Q: The target is a bacterial GAF domain-containing protein, with this sequence: MAQDYFRALRDVALVINSSLEPKEVLHKITEQTAATMGCKASTIRLLDSTGRFLLPSAASGLSGTYMRKGPVEVKRSGLDGEVLAGKTIHLKDATADGRFQYPESAKAEGLVSVLSAPLMADGKAIGLIRVYSDVERDFTPDEQTFMEAVAAISALAIENARLHEALRNNYELMAKHAYSVYED

The starting minibinder is: MSDFNVSYKEDKFEFEGEKYPALIIYFRNDYSDKALIFIDKEGDGRFDYMFLRDDDGRYYLYLKRRR

Backbone model:
Amino acid sequence: MAQDYFRALRDVALVINSSLEPKEVLHKITEQTAATMGCKASTIRLLDSTGRFLLPSAASGLSGTYMRKGPVEVKRSGLDGEVLAGKTIHLKDATADGRFQYPESAKAEGLVSVLSAPLMADGKAIGLIRVYSDVERDFTPDEQTFMEAVAAISALAIENARLHEALRNNYELMAKHAYSVYED
Amino acid sequence: MSDFNVSYKEDKFEFEGEKYPALIIYFRNDYSDKALIFIDKEGDGRFDYMFLRDDDGRYYLYLKRRR
Repeated sequence: MAQDYFRALRDVALVINSSLEPKEVLHKITEQTAATMGCKASTIRLLDSTGRFLLPSAASGLSGTYMRKGPVEVKRSGLDGEVLAGKTIHLKDATADGRFQYPESAKAEGLVSVLSAPLMADGKAIGLIRVYSDVERDFTPDEQTFMEAVAAISALAIENARLHEALRNNYELMAKHAYSVYED
Repeated sequence: MSDFNVSYKEDKFEFEGEKYPALIIYFRNDYSDKALIFIDKEGDGRFDYMFLRDDDGRYYLYLKRRR
């Protein structure tokens, strides 16, 4: 087991250095993170331009129903607010902790414990990464350190990568969509 | 044009006068050249430290393994 985290971080770097689309890269990171942590699922969520919402940027191991549960608003989630302030936070039971925004949806999805780490770039959070366990568990210090390492790699990759241009392209598509609604 | 521009290597990295196994990940674009350096000081296959090397070549301790 001594080799698992060193190899896991290298594997994250390999995925980032692949020729896959940025969305596919983030998806692969969530898959590898969940697998390495022995967890049911993982998500990466990025802040929108206003800092009010966490956009569903990548997920692995969660149903479409759960992913469509509702908007994730920083203001309505004590957990996400603390994580975005730079804290790695573990909730032993997300369905019973008042800081989790959608506890009923988590219960229906069979989610129990969560571990969340901030995606930090240049001293500020751009989003978060989360793993979800379907059984109650305590995340060890080593597991929390691994999550923080994956979060750091992911944050710098997102900032370094042309994700800024991808977000600009999404804005242009949203503007085109609004225009095409009026043309009809 | 929208690609992750990331490379890596595994090498020895000097810390406090000794060289340790390390994973070094480079993040480069037109505006920055940063790196993350993960050091296995204890030799147990887990990282004990992660340094950020900033655009100016300065090293900062970004993460220390929890005990």

A: All structures and effects on binding described here are computed by a prediction model, not measured in a laboratory.

Q: What does F47Y+R65Y do? Binder F47 rests against target F6 and L9, and binder R65 forms a salt bridge with target D142.

A: The pair is predicted to be deleterious. Y47 keeps target F6 but loses L9, while Y65 lies against target T145 with no salt bridge. Either loss could be responsible, and the starting design remains the running best.

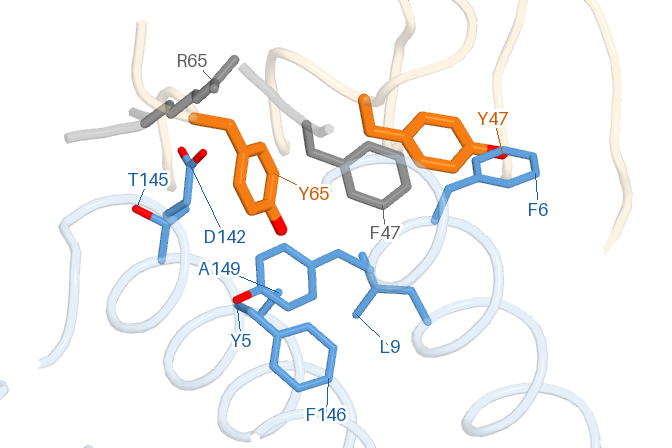
F47Y+R65Y near target F6, L9, D142 and T145, with old side chains gray, new ones orange and target residues blue. Here and below, any dashes link polar atoms that lie close in one sampled model; the text counts only contacts that most of the models share.

Q: Binder E10 pairs with target R10. What about E10F?

A: The modelled interface deteriorates. The ring still touches R10 but cannot balance its charge, which may explain the decline. Binder F4 also loses several hydrophobic contacts.

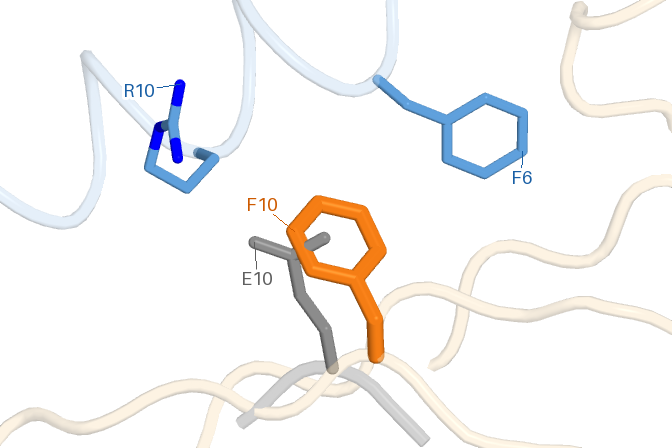
E10F beside target F6 and R10.

Q: And E10V+G57D, which changes that same glutamate and a binder glycine with no steady target contact?

A: This variant is predicted to be harmful. Neither new residue holds a contact with the target. Losing the salt bridge to R10 is again a plausible cause, though G57D may contribute.

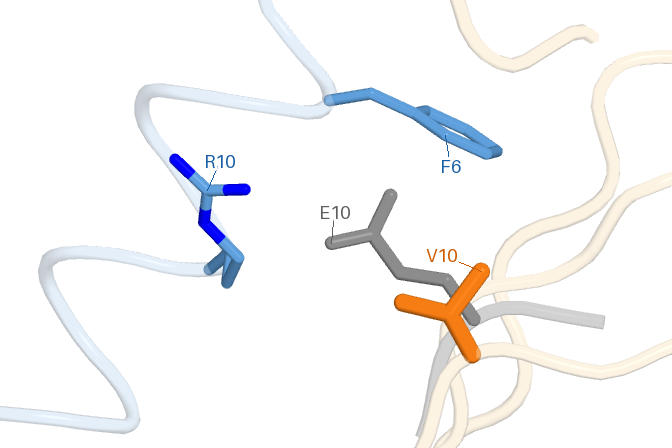
E10V with target F6 and R10.

Q: How does R65K fare, at the binder arginine that pairs with target D142?

A: It is predicted to be damaging. Lysine keeps the salt bridge and touches target T145, but binder R66 loses its backbone hydrogen bond to T145. Positive charge alone seems insufficient here.

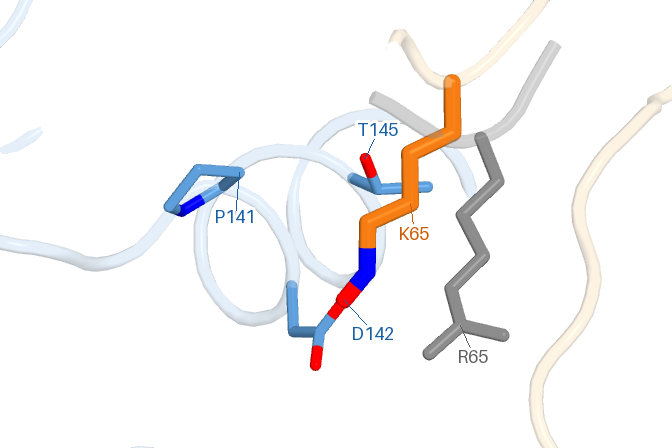
R65K near target P141, D142 and T145.

Q: Binder F27 lies against target I153, L156, A157 and N160. What happens with F27S?

A: The mutation is predicted to be neutral and is not kept. Serine gives up the hydrophobic contacts and hydrogen-bonds to target N160, while binder V6 and Y8 find new contacts. These gains may offset the missing ring.

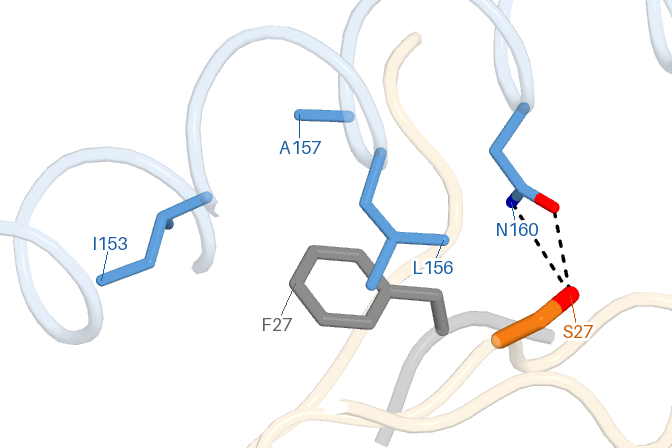
F27S facing target I153, L156, A157 and N160.

Q: What about F38M+R66L? Binder F38 contacts target L9, A149 and I153. Binder R66 touches target P141 and Q144, hydrogen-bonds through its backbone to T145, and pairs with E148.

A: The modelled interface deteriorates sharply. M38 retains L9 and I153 but loses A149, and L66 only grazes the target. Losing the arginine's polar interactions is a likely cause, but the two mutations cannot be separated.

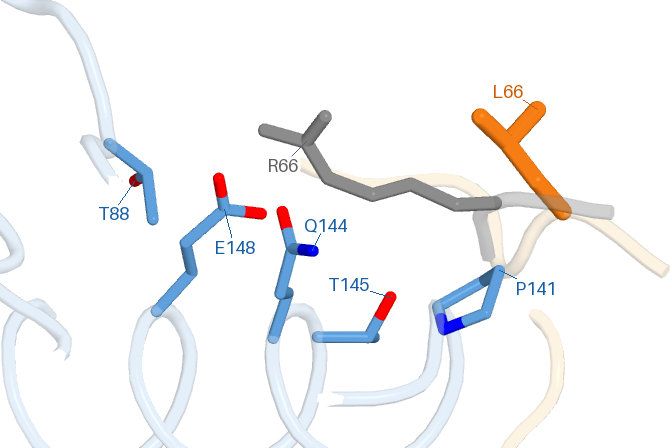
R66L near target P141, Q144, T145 and E148.

Q: Next is F4L+R46K. Binder F4 sits among target I16, P22, V25, L26, A157, I158 and A161, while binder R46 touches target Y5 and pairs with D142.

A: Together they are predicted to be beneficial, and this variant becomes the running best. L4 keeps only V25 and A161, while K46 preserves both partners and also nestles against D142. The contacts do not readily explain the gain, and neither mutation can be credited alone.

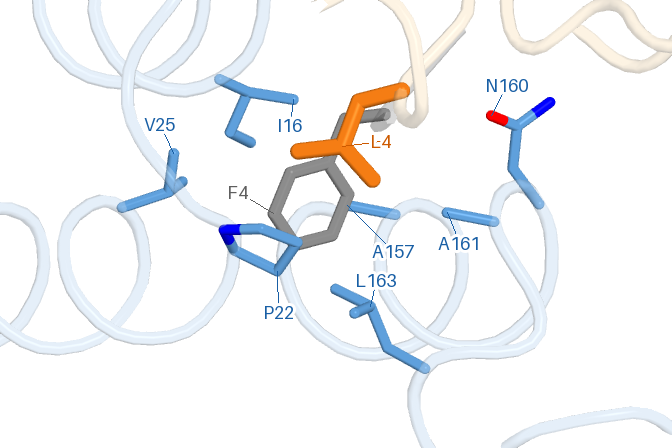
F4L among target I16, P22, V25, A157 and A161.

Q: On that background, what does S2P do? Binder S2 has no steady target contact.

A: It is predicted to be harmful. Proline makes no steady contact either, and binder N29 loses a hydrogen bond to the backbone of target N160. Proline's restricted backbone may disturb how this end of the binder settles.

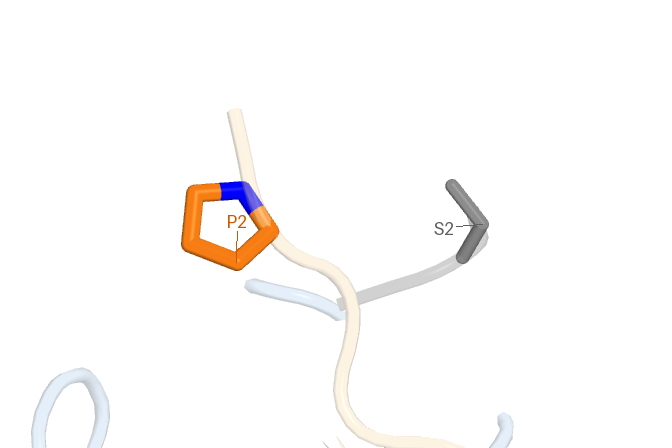
S2P, with the old binder overlaid on the new pose and no target residue near enough to draw.

Q: Binder R65 still pairs with target D142. What does R65K do in the new running best?

A: Once more the modelled interface deteriorates, although the salt bridge survives. This time binder L63 loses target A149. Arginine's longer reach and broad, flat tip may position this loop better than lysine does.

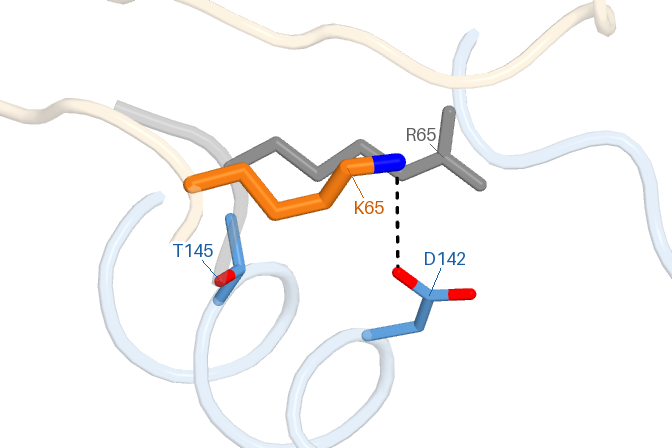
R65K beside target D142 and T145.

Q: Binder L63 rests on target E148 and A149. How about L63Y?

A: That is predicted to be severely damaging. Tyrosine leaves both residues to touch and hydrogen-bond with target T145, while binder R66 loses its hold on Q144 and T145. The larger ring probably fits poorly where leucine sat and displaces its neighbor.

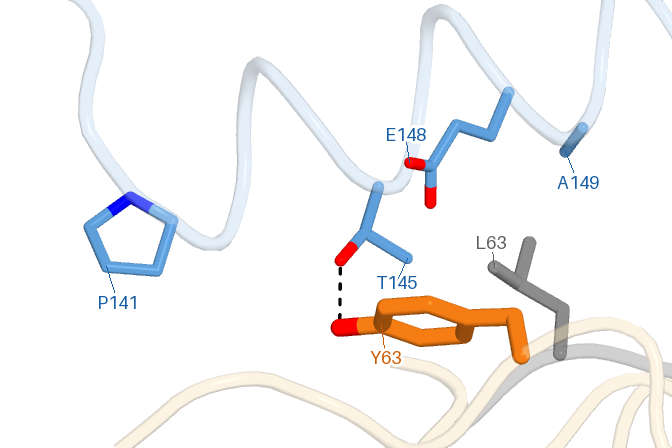
L63Y near target T145, E148 and A149.

Q: What follows from A22I+R65S? Binder A22 just brushes target F6, and R65 has its salt bridge to target D142.

A: The combination is predicted to be deleterious. I22 still only brushes F6. S65 hydrogen-bonds to D142 and binder R67 takes over the salt bridge, but binder R66 loses target P141 and Q144. This fits a preference for arginine at 65, though A22I could share the blame.

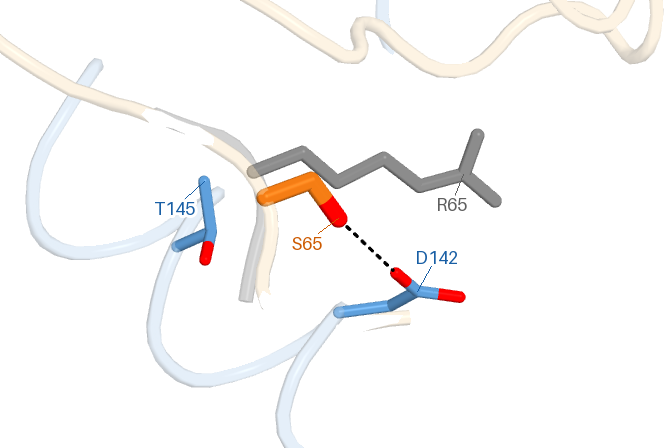
R65S with target D142 and T145.

Q: Binder M1 makes only glancing contact with target L20. What about M1K?

A: It is predicted to be harmless, with no real gain, so the running best stands. Lysine has no steady contact, and in this pose there was probably little to lose.

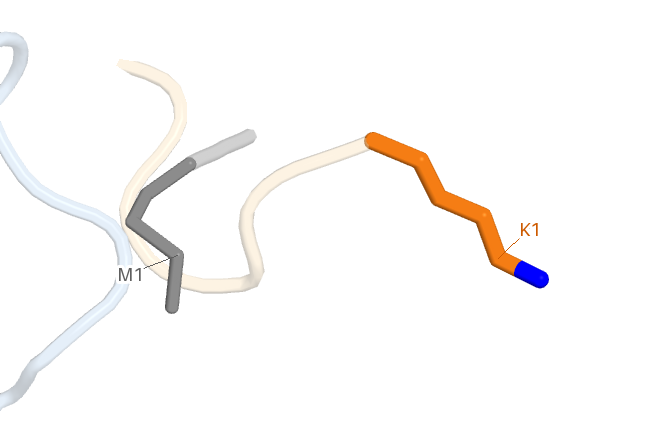
M1K, with the old binder superimposed on the new pose and no target residue close enough to show.

Q: Binder F27 now contacts target I153, L156 and A157. What does F27R do?

A: The predicted effect is strongly deleterious. Arginine keeps L156, reaches N160 and forms a salt bridge with target E159, but leaves I153 and A157. Since serine was tolerated earlier, losing the ring is unlikely to be the whole reason. A long, charged side chain may suit this hydrophobic patch poorly.

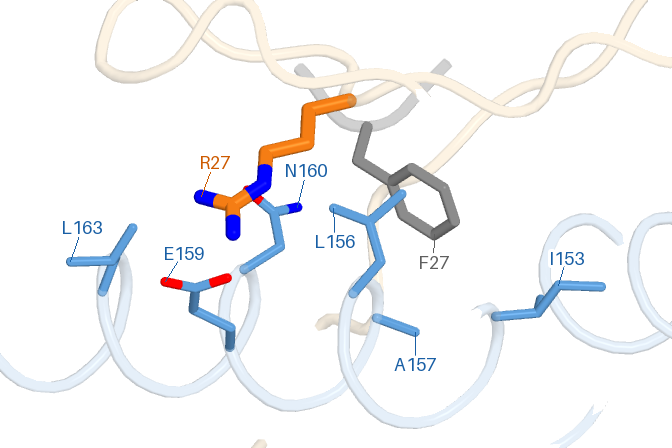
F27R near target I153, L156, A157, E159 and N160.

Q: Binder G45 makes a backbone-to-backbone hydrogen bond with target Y5. And G45R?

A: The modelled interface improves, making this the running best. R45 keeps that bond, adds another to the backbone of target F6, lies against D4 and F6, and forms a salt bridge with D4. Gripping this end of the target apparently outweighs losses elsewhere, including the salt bridge between binder E10 and target R10.

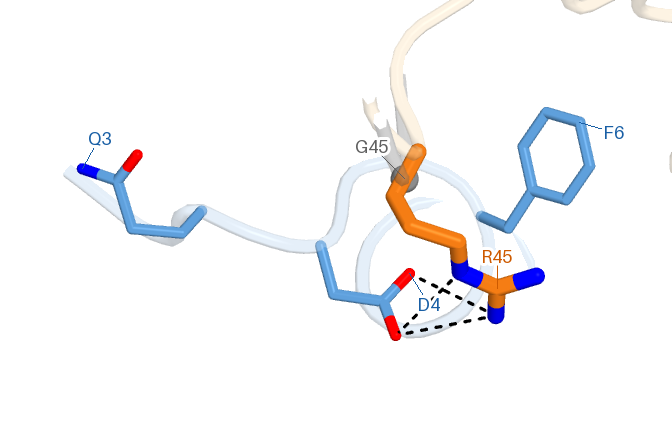
G45R beside target Q3, D4 and F6.

Q: What about S2A+D40E? Binder S2 now lightly touches target S19, L20 and N160, and binder D40 sits against target F6.

A: This variant is predicted to be very harmful and is not kept. A2 only skims target H164, and E40 still touches F6. Binder E10 loses target F6 and binder F27 loses target I16, but these shifts do not clearly explain so large a decline.

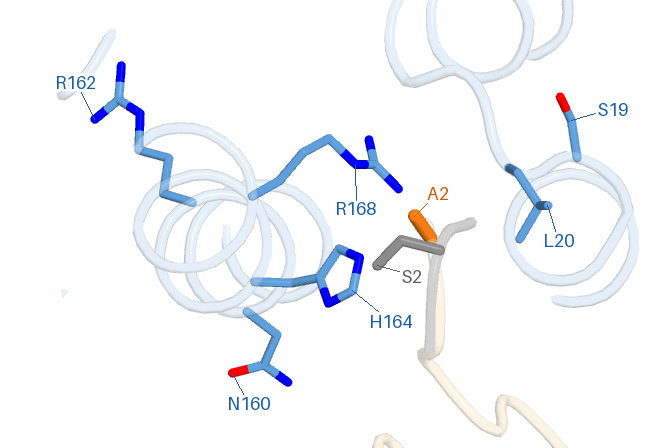
S2A near target S19, L20, N160 and H164.

Q: Which design is best overall?

A: The one carrying F4L+G45R+R46K, which has a confidently modelled interface and is predicted to be far better than the start: MSDLNVSYKEDKFEFEGEKYPALIIYFRNDYSDKALIFIDKEGDRKFDYMFLRDDDGRYYLYLKRRR

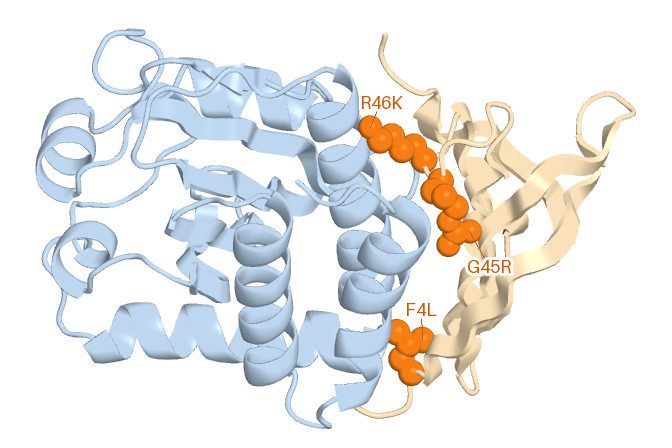
The final complex, with the target pale blue, the binder pale orange and side chains that differ from the start as orange spheres.

Q: What does this target want from a binder?

A: The predictions favor a hydrophobic center flanked by positive charges. Binder L4, V6, L23, I25, F27, L36, F38, F47, M50 and L63 cover a helical surface that includes target F6, L9, A13, I16, A149, A152, I153 and L156. Many of these binder positions are never varied alone, so their support comes mainly from contacts.

Around that center, the predictions favor binder R45 for target D4 and the nearby backbone, K46 and R65 for target D142, and R66 for target T145 and E148. Position 65 prefers arginine even to lysine, position 63 prefers leucine to tyrosine, and position 27 tolerates serine.

They argue against arginine at binder position 27, proline at 2, and hydrophobic replacements for E10, at least while it pairs with target R10. A new salt bridge or hydrogen bond is not enough when it comes at the expense of the surrounding fit.